The target is ATP synthase subunit delta from Fusobacterium.

Target sequence: MANNKVGRRYAEAIYLVGESNNNLKEIYEALNLLMEMYLKDKEFKNLIDHPLIALEEKKDFLNKIYSSEKEEVKNIIFYLLEKGRVMDIREIVAEYLKIYYFKNQILDVEATFAQDITEKQKERLIKNLEKRTNKKINLKVNIEKSIIGGGILKIGDKIIDGSIKTQLKTLIKEN

Starting binder: MSENEKLTREDRLKMARLVSKYSNRLVKSTSEEEIKKIQKEFVEALNSDFPEGLKKLIKSLIAFFDEFKKDVRERRKELQ

Computed backbone of the complex, before any changes:
Amino acid sequence: MANNKVGRRYAEAIYLVGESNNNLKEIYEALNLLMEMYLKDKEFKNLIDHPLIALEEKKDFLNKIYSSEKEEVKNIIFYLLEKGRVMDIREIVAEYLKIYYFKNQILDVEATFAQDITEKQKERLIKNLEKRTNKKINLKVNIEKSIIGGGILKIGDKIIDGSIKTQLKTLIKEN
Amino acid sequence: MSENEKLTREDRLKMARLVSKYSNRLVKSTSEEEIKKIQKEFVEALNSDFPEGLKKLIKSLIAFFDEFKKDVRERRKELQ
């Protein structure tokens, strides 16, 4: 059952595109609108699912609805239409949100310090990060003696340089 | 861009409902007289349901419906 979920596979591909383009929110809003139209409007569902209406006509219609969106967002909607997966939109949106929440519950953090830290200091850092972010922390510690004071945190793709001492102190400050 | 050029979510849902309703009726139609009646009603509904500031949208939807009529007529001939 779960191994054959088509909606999950499409949600994974769409999520990767959203990460690459940094437009996860815009994509969600477009998918959510499609879901509302398809699930709440019988006439819209009938048009989208109609076997005798050409794909090109369905695309032209959706292009009007999504006319103010950027091309990369519209292309996701057209992709679902072309693959005949609009009927799966409820599952696609649900799985897209699951991926978003999963990725936002675990943060990969790289911490670089001028000197080695104790296990107790490491545990305190993890707990403070968990408290401030409300997420599970996967922490990797690196040592770089060239750093003067503080440290460097890399959270996901973002780097918080230890030479910006106020921000770093706030993130790793002990009780 | 002004608010008059942007489609609200409500405008998009309304567009989806109206275009879909009349497009589905067109596909079910059986005569040229019925097609003409459906198009007249569609144009009237668009003008009634969308504010004056969306005249460009209304024109584009009418143009879409005109092309869709042609496609429906052609597909009907292919099925007969």

All structures and outcomes here come from a computational model and remain unverified by experiment.

## Round 1: positions 12 and 60

How does the binder fare with Arg12→Gln/Ser60→Ala?

Result: It is predicted to bind worse, so the starting design remains the template. Arg12 forms a salt bridge with target Glu69 and a hydrogen bond to Ser68. Glutamine still touches target Leu33 and Ile65 but exchanges those polar links for a hydrogen bond to the Ile65 backbone. Ala60 sits more firmly against target Lys64 than serine does. The missing charge is a plausible cause, though neither substitution is tested alone.

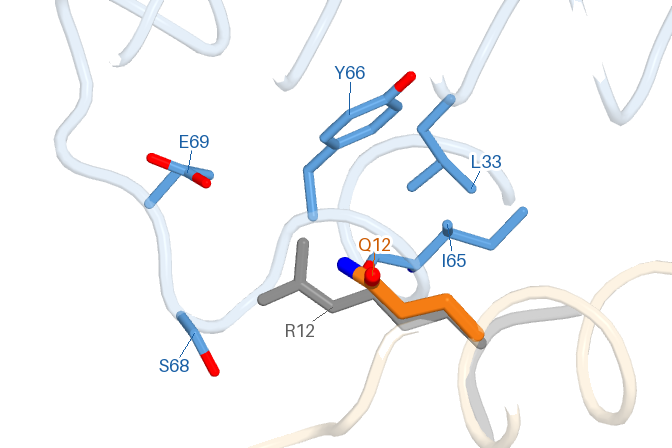
Arg12→Gln near target Leu33, Ile65, Ser68 and Glu69, with the old side chain gray, the new one orange and target residues blue. The close-ups each come from a single predicted structure, whose polar contacts are dashed; a bond that most other predictions lack is treated as absent in the text.

## Round 2: positions 12 and 16

What follows from Arg12→Ala/Ala16→Asn?

Result: A large predicted loss, and the pair is dropped. The model cannot place this binder reliably, so the explanation rests on the old contacts. Alanine at 12 cannot reach arginine's polar partners, while asparagine puts a larger, polar group where Ala16 nestles against hydrophobic target Met37 and Phe44. Either could be damaging.

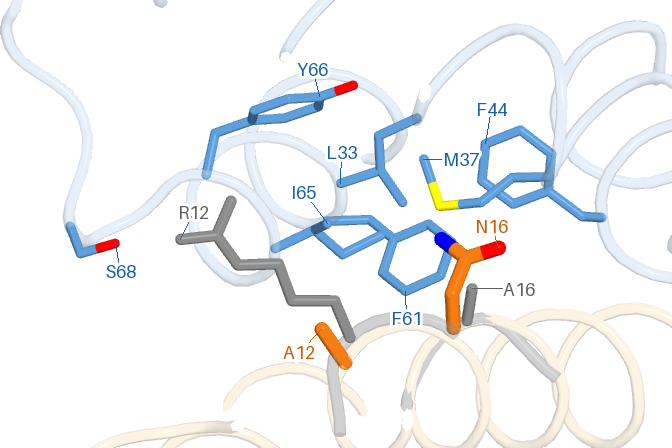
Ala16→Asn/Arg12→Ala laid onto the earlier pose, near target Leu33, Met37, Phe44 and Ile65.

## Round 3: positions 9 and 19

What does Arg9→Trp/Val19→Ile do in the binder's first helix?

Result: The modelled interface deteriorates sharply, and the template stands. Tryptophan lies against target Asn32, Leu33 and Glu36 but lacks arginine's hydrogen bond to Asn32 and salt bridge to Glu36. Ile19 touches target Phe61 as valine does. Although binder Arg75 gains a salt bridge to target Glu57, binder Arg12, Ala16 and Ser20 lose contact with target Ile65, Phe44 and Leu47, respectively. The added bulk may unseat the helix.

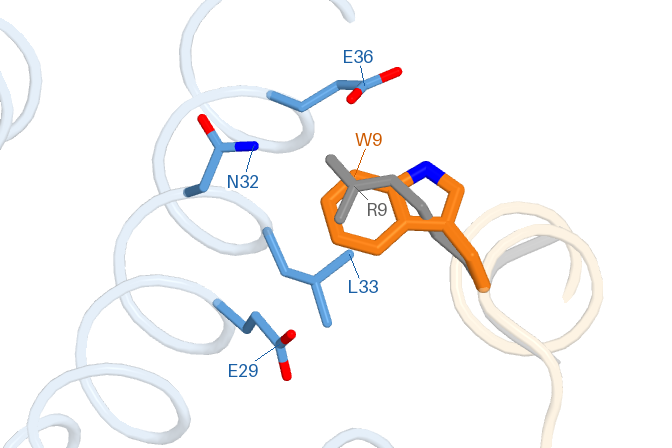
Arg9→Trp beside target Asn32, Leu33 and Glu36.

## Round 4: positions 27 and 79

How does Val27→Ile/Leu79→Ala compare with the template?

Result: The pair is predicted to be neutral and is not kept. Ile27 meets target His50 and Ile53 just as valine does, while Ala79 gives up leucine's contact with target Leu52. That contact may be dispensable, unless the two effects cancel.

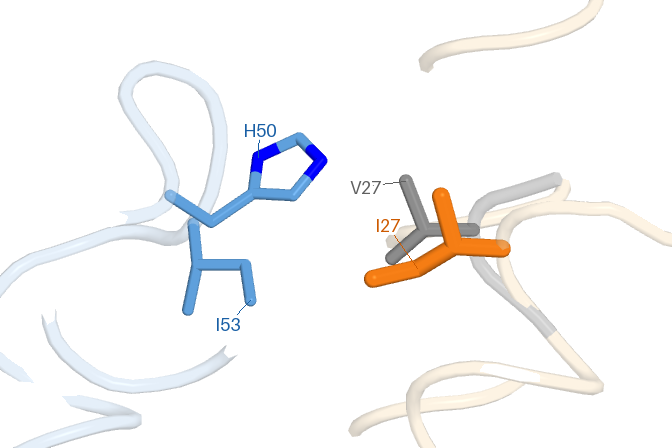
Val27→Ile beside target His50 and Ile53.

## Round 5: position 20

What is the effect of Ser20→Asn?

Result: The binder is far less likely to bind, by the model, so serine stays. Ser20 fits against target Glu43, Phe44 and Leu47, whereas the variant finds no dependable binding position. Both side chains are polar, which suggests that asparagine is too large for the space.

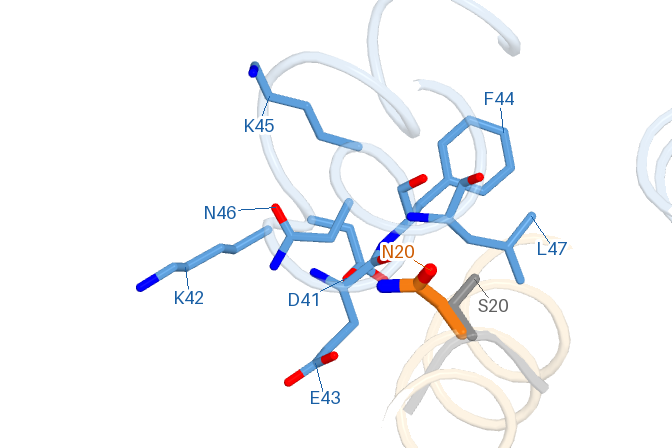
Ser20→Asn laid onto the earlier pose, near target Glu43, Phe44 and Leu47.

## Round 6: position 71

What happens with Asp71→Lys in the binder's third helix?

Result: A predicted gain, and this design becomes the template. Asp71 holds a negative charge close to target Glu57. Lysine keeps the contact with a positive charge, and binder Arg75 now forms a salt bridge to that glutamate. Lys71 makes none itself, so the benefit probably comes from relieving repulsion and letting Arg75 engage.

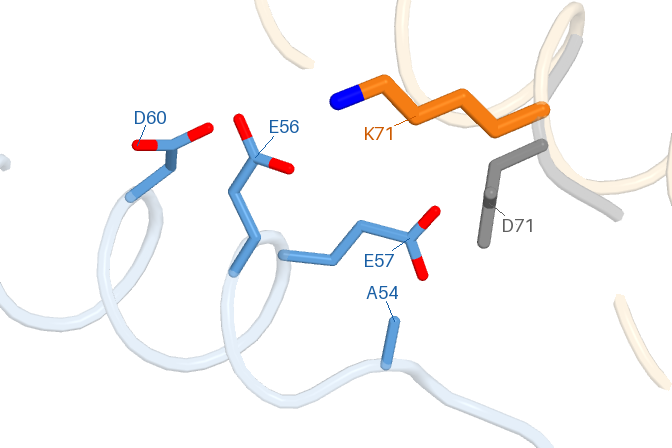
Asp71→Lys near target Glu56, Glu57 and Asp60.

## Round 7: position 64

How does the interface respond to Phe64→Trp?

Result: The substitution is predicted to be neutral, and the template keeps phenylalanine. Both rings rest against target Asp60 and Phe61. There appears to be room for the larger one, but here it finds no new partner.

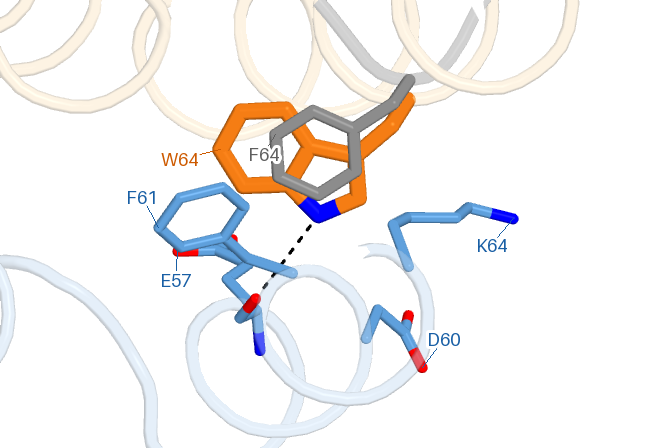
Phe64→Trp near target Glu57, Asp60, Phe61 and Lys64.

## Round 8: position 9

What does Arg9→Gln do?

Result: It is predicted to be deleterious, so arginine stays. Glutamine only grazes target Leu33 and Glu36, losing both the Glu36 salt bridge and the Asn32 hydrogen bond. Polarity alone seems insufficient here without arginine's reach and charge.

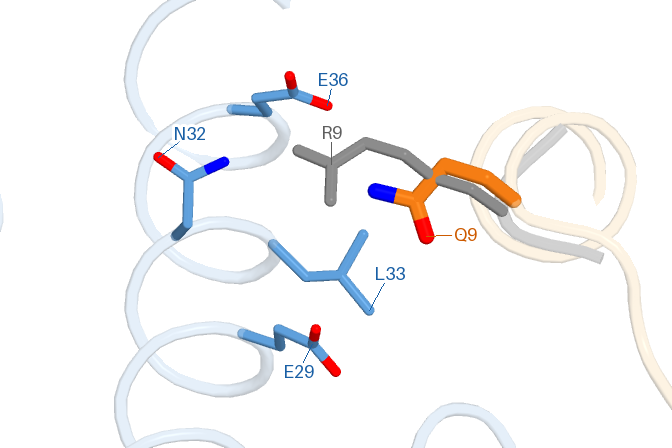
Arg9→Gln beside target Asn32, Leu33 and Glu36.

## Round 9: positions 17 and 61

What comes of Arg17→Gln/Leu61→Ala?

Result: The binder is predicted to bind much worse, and both are discarded. Gln17 settles against target Asp41, which arginine only brushes, but Ala61 loses leucine's contact with target Lys64. Binder Met15, Ser20 and Lys21 also part from target Lys64, Leu47 and Glu43, respectively, although Ala16 reaches target Ile65. Removing leucine may loosen support for the first helix, but the two effects cannot be separated.

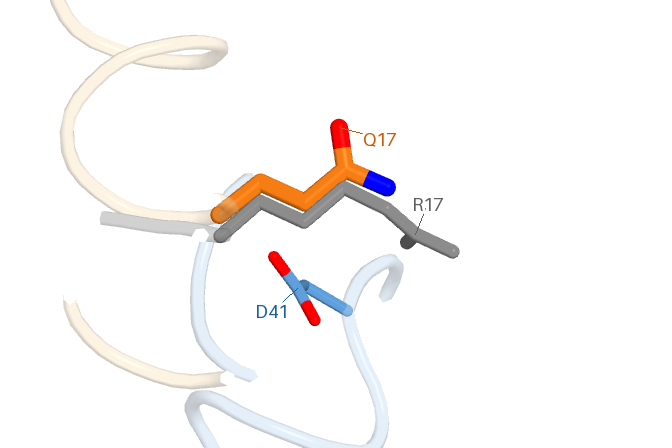
Arg17→Gln beside target Asp41.

## Round 10: positions 24 and 68

How does the binder fare with Asn24→Tyr/Phe68→Gly?

Result: A large predicted loss leaves the template unchanged. The model settles on no trustworthy arrangement of the complex. Asn24 hydrogen-bonds to both the backbone and side chain of target Glu43, a geometry tyrosine is unlikely to reproduce. Glycine removes the ring lying against target Ile53 and Glu57 and may weaken the binder's helix. Either could account for the outcome.

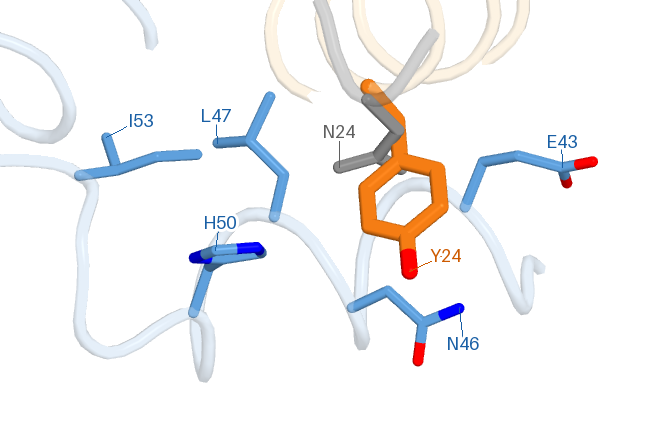
Asn24→Tyr near target Glu43, Asn46, Leu47 and His50.

## Round 11: positions 17 and 64

What follows from Arg17→His/Phe64→Trp?

Result: The modelled interface improves, and both enter the template. Where arginine only skims target Asp41 and Glu43, histidine lies against both and hydrogen-bonds to Asp41. Trp64 retains target Asp60 and Phe61, adds contacts with target Glu57 and Lys64, and hydrogen-bonds to the Glu57 backbone, which phenylalanine's ring cannot do. Since tryptophan alone is neutral in round 7, histidine appears to matter, either directly or in combination with it.

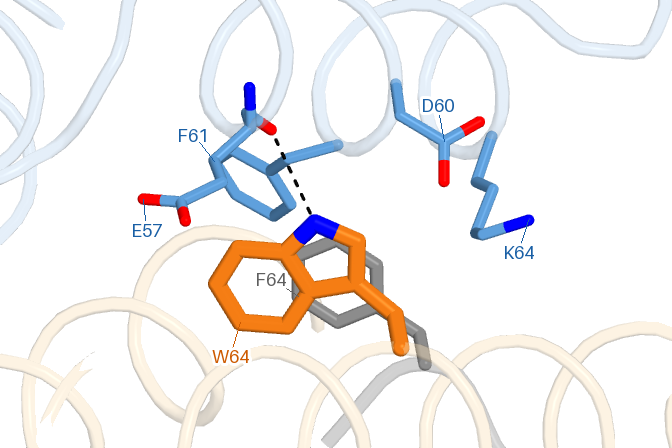
Phe64→Trp among target Glu57, Asp60, Phe61 and Lys64.

## Round 12: position 75

What is the effect of Arg75→Met?

Result: The binder is less likely to bind, by the model, and arginine is retained. Methionine touches target Leu52 but replaces neither arginine's hydrogen bond to the Leu52 backbone nor its salt bridge to target Glu57. Those polar links seem worth more than the hydrophobic contact.

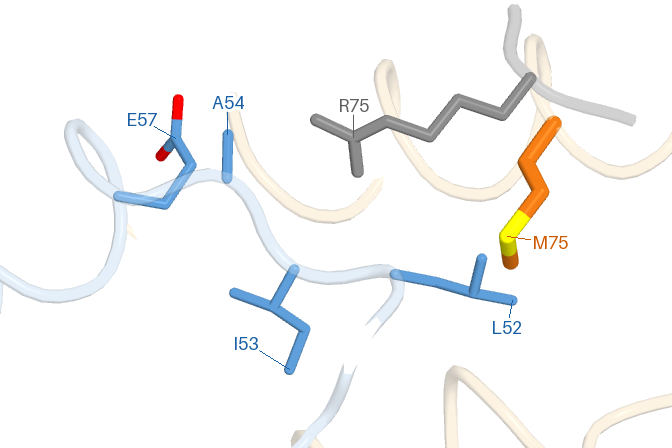
Arg75→Met near target Leu52, Ile53, Ala54 and Glu57.

## Round 13: positions 9 and 57

How does Arg9→Met/Leu57→Trp compare with the template?

Result: The pair is predicted to be deleterious and is set aside. Met9 touches target Leu33 and Glu36 without arginine's polar bonds. Leu57 has no lasting partner, whereas Trp57 reaches target Lys64 and Ile65 and hydrogen-bonds to Ser67. Elsewhere, binder Leu13 gains target Met37, but binder Arg12, Trp64 and Arg75 lose their links to target Ile65, Lys64 and the Leu52 backbone, respectively. Losing Arg9 is a likely contributor, given round 8, though tryptophan may also disturb its neighbors.

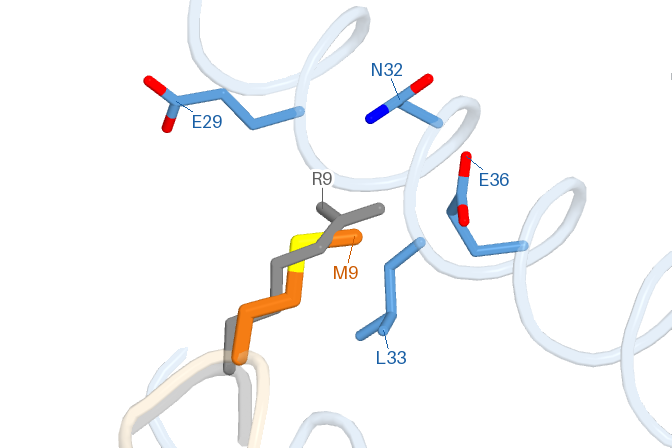
Arg9→Met beside target Asn32, Leu33 and Glu36.

## Round 14: position 21

What happens with Lys21→Arg?

Result: Predicted binding is essentially unchanged, and lysine stays. Both positive side chains lie against target Glu43 without forming a salt bridge. Binder Arg12 loses contact with target Ile65, at no evident cost.

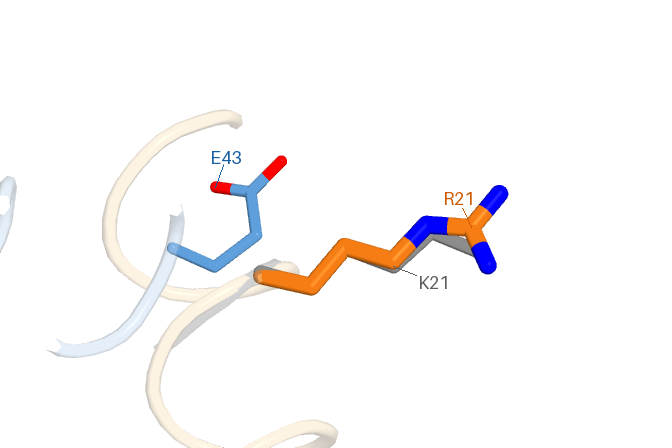
Lys21→Arg beside target Glu43.

## Round 15: position 17

What does His17→Tyr do?

Result: It is predicted to be neutral, so the template keeps histidine. Tyrosine also covers target Asp41 and Glu43, with the hydrogen bond to Asp41 now involving backbone, and binder Ser60 gains a hydrogen bond to target Lys64. Either polar ring seems to suit this site.

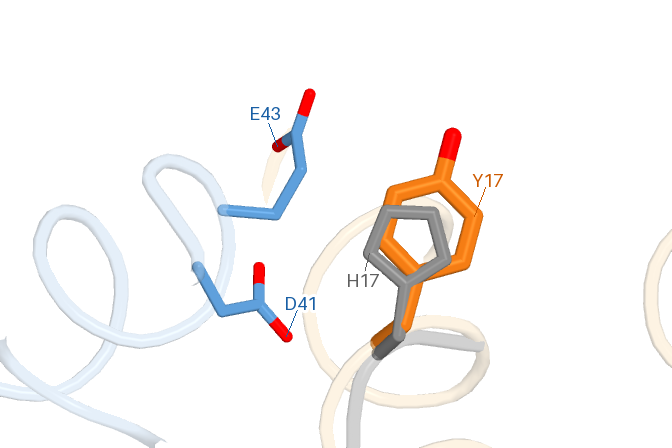
His17→Tyr beside target Asp41 and Glu43.

## Round 16: positions 27 and 57

What comes of Val27→Leu/Leu57→Tyr?

Result: The binder is predicted to bind better, and both are kept. In this template Val27 touches only target His50, while the longer leucine also reaches hydrophobic Ile53. Tyr57 brushes target Ser67, where leucine has no stable contact. Binder Ala16 gains target Ile65, and Phe68 loses target Glu57. A closer fit at 27 may help, but Ile27 has the same partners in neutral round 4, so the contacts do not fully explain the gain.

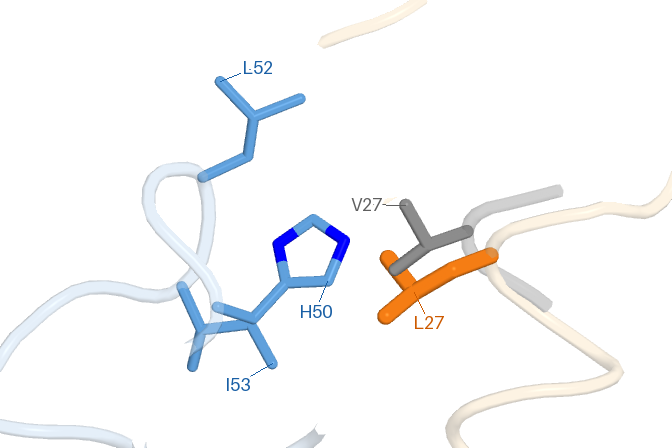
Val27→Leu near target His50, Leu52 and Ile53.

## What the predictions favor

The best design overall carries Arg17→His/Val27→Leu/Leu57→Tyr/Phe64→Trp/Asp71→Lys. It is predicted to bind far better than the starting design, and the model is confident in its interface.

Final binder: MSENEKLTREDRLKMAHLVSKYSNRLLKSTSEEEIKKIQKEFVEALNSDFPEGLKKYIKSLIAWFDEFKKKVRERRKELQ

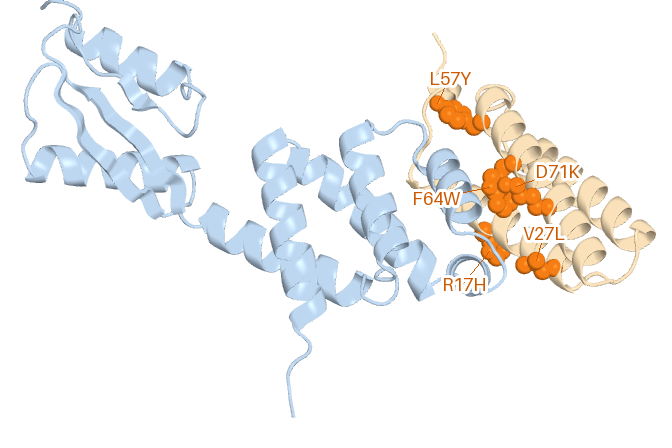
The final complex, with the target pale blue, the binder pale orange and the side chains that differ from the start as orange spheres.

Along the binder's first helix, the predictions favor arginines at 9 and 12, paired with target Glu36 and Glu69. Between them and the helix's far end, small Ala16 and Ser20 fit against the target's hydrophobic Met37, Phe44 and Leu47, with Leu13 and Val19 meeting target Leu33 and Phe61. Position 17 suits a polar ring beside target Asp41, Asn24 supplies hydrogen bonds to target Glu43, and Leu27 covers target His50 and Ile53.

On the third helix, they favor Leu61 against target Lys64, an aromatic ring at 64 against target Phe61, Phe68 against target Ile53, and positive side chains at 71 and 75 facing target Glu57. The preferences at 12, 16, 19, 24, 27, 61 and 68 are less certain because those positions change only in pairs, and Leu13 is untested.

The model argues against removing the charge at 9 or 75, and probably at 12, enlarging Ser20, or placing an acidic side chain beside target Glu57. Trimming Leu61 or Phe68 also looks risky.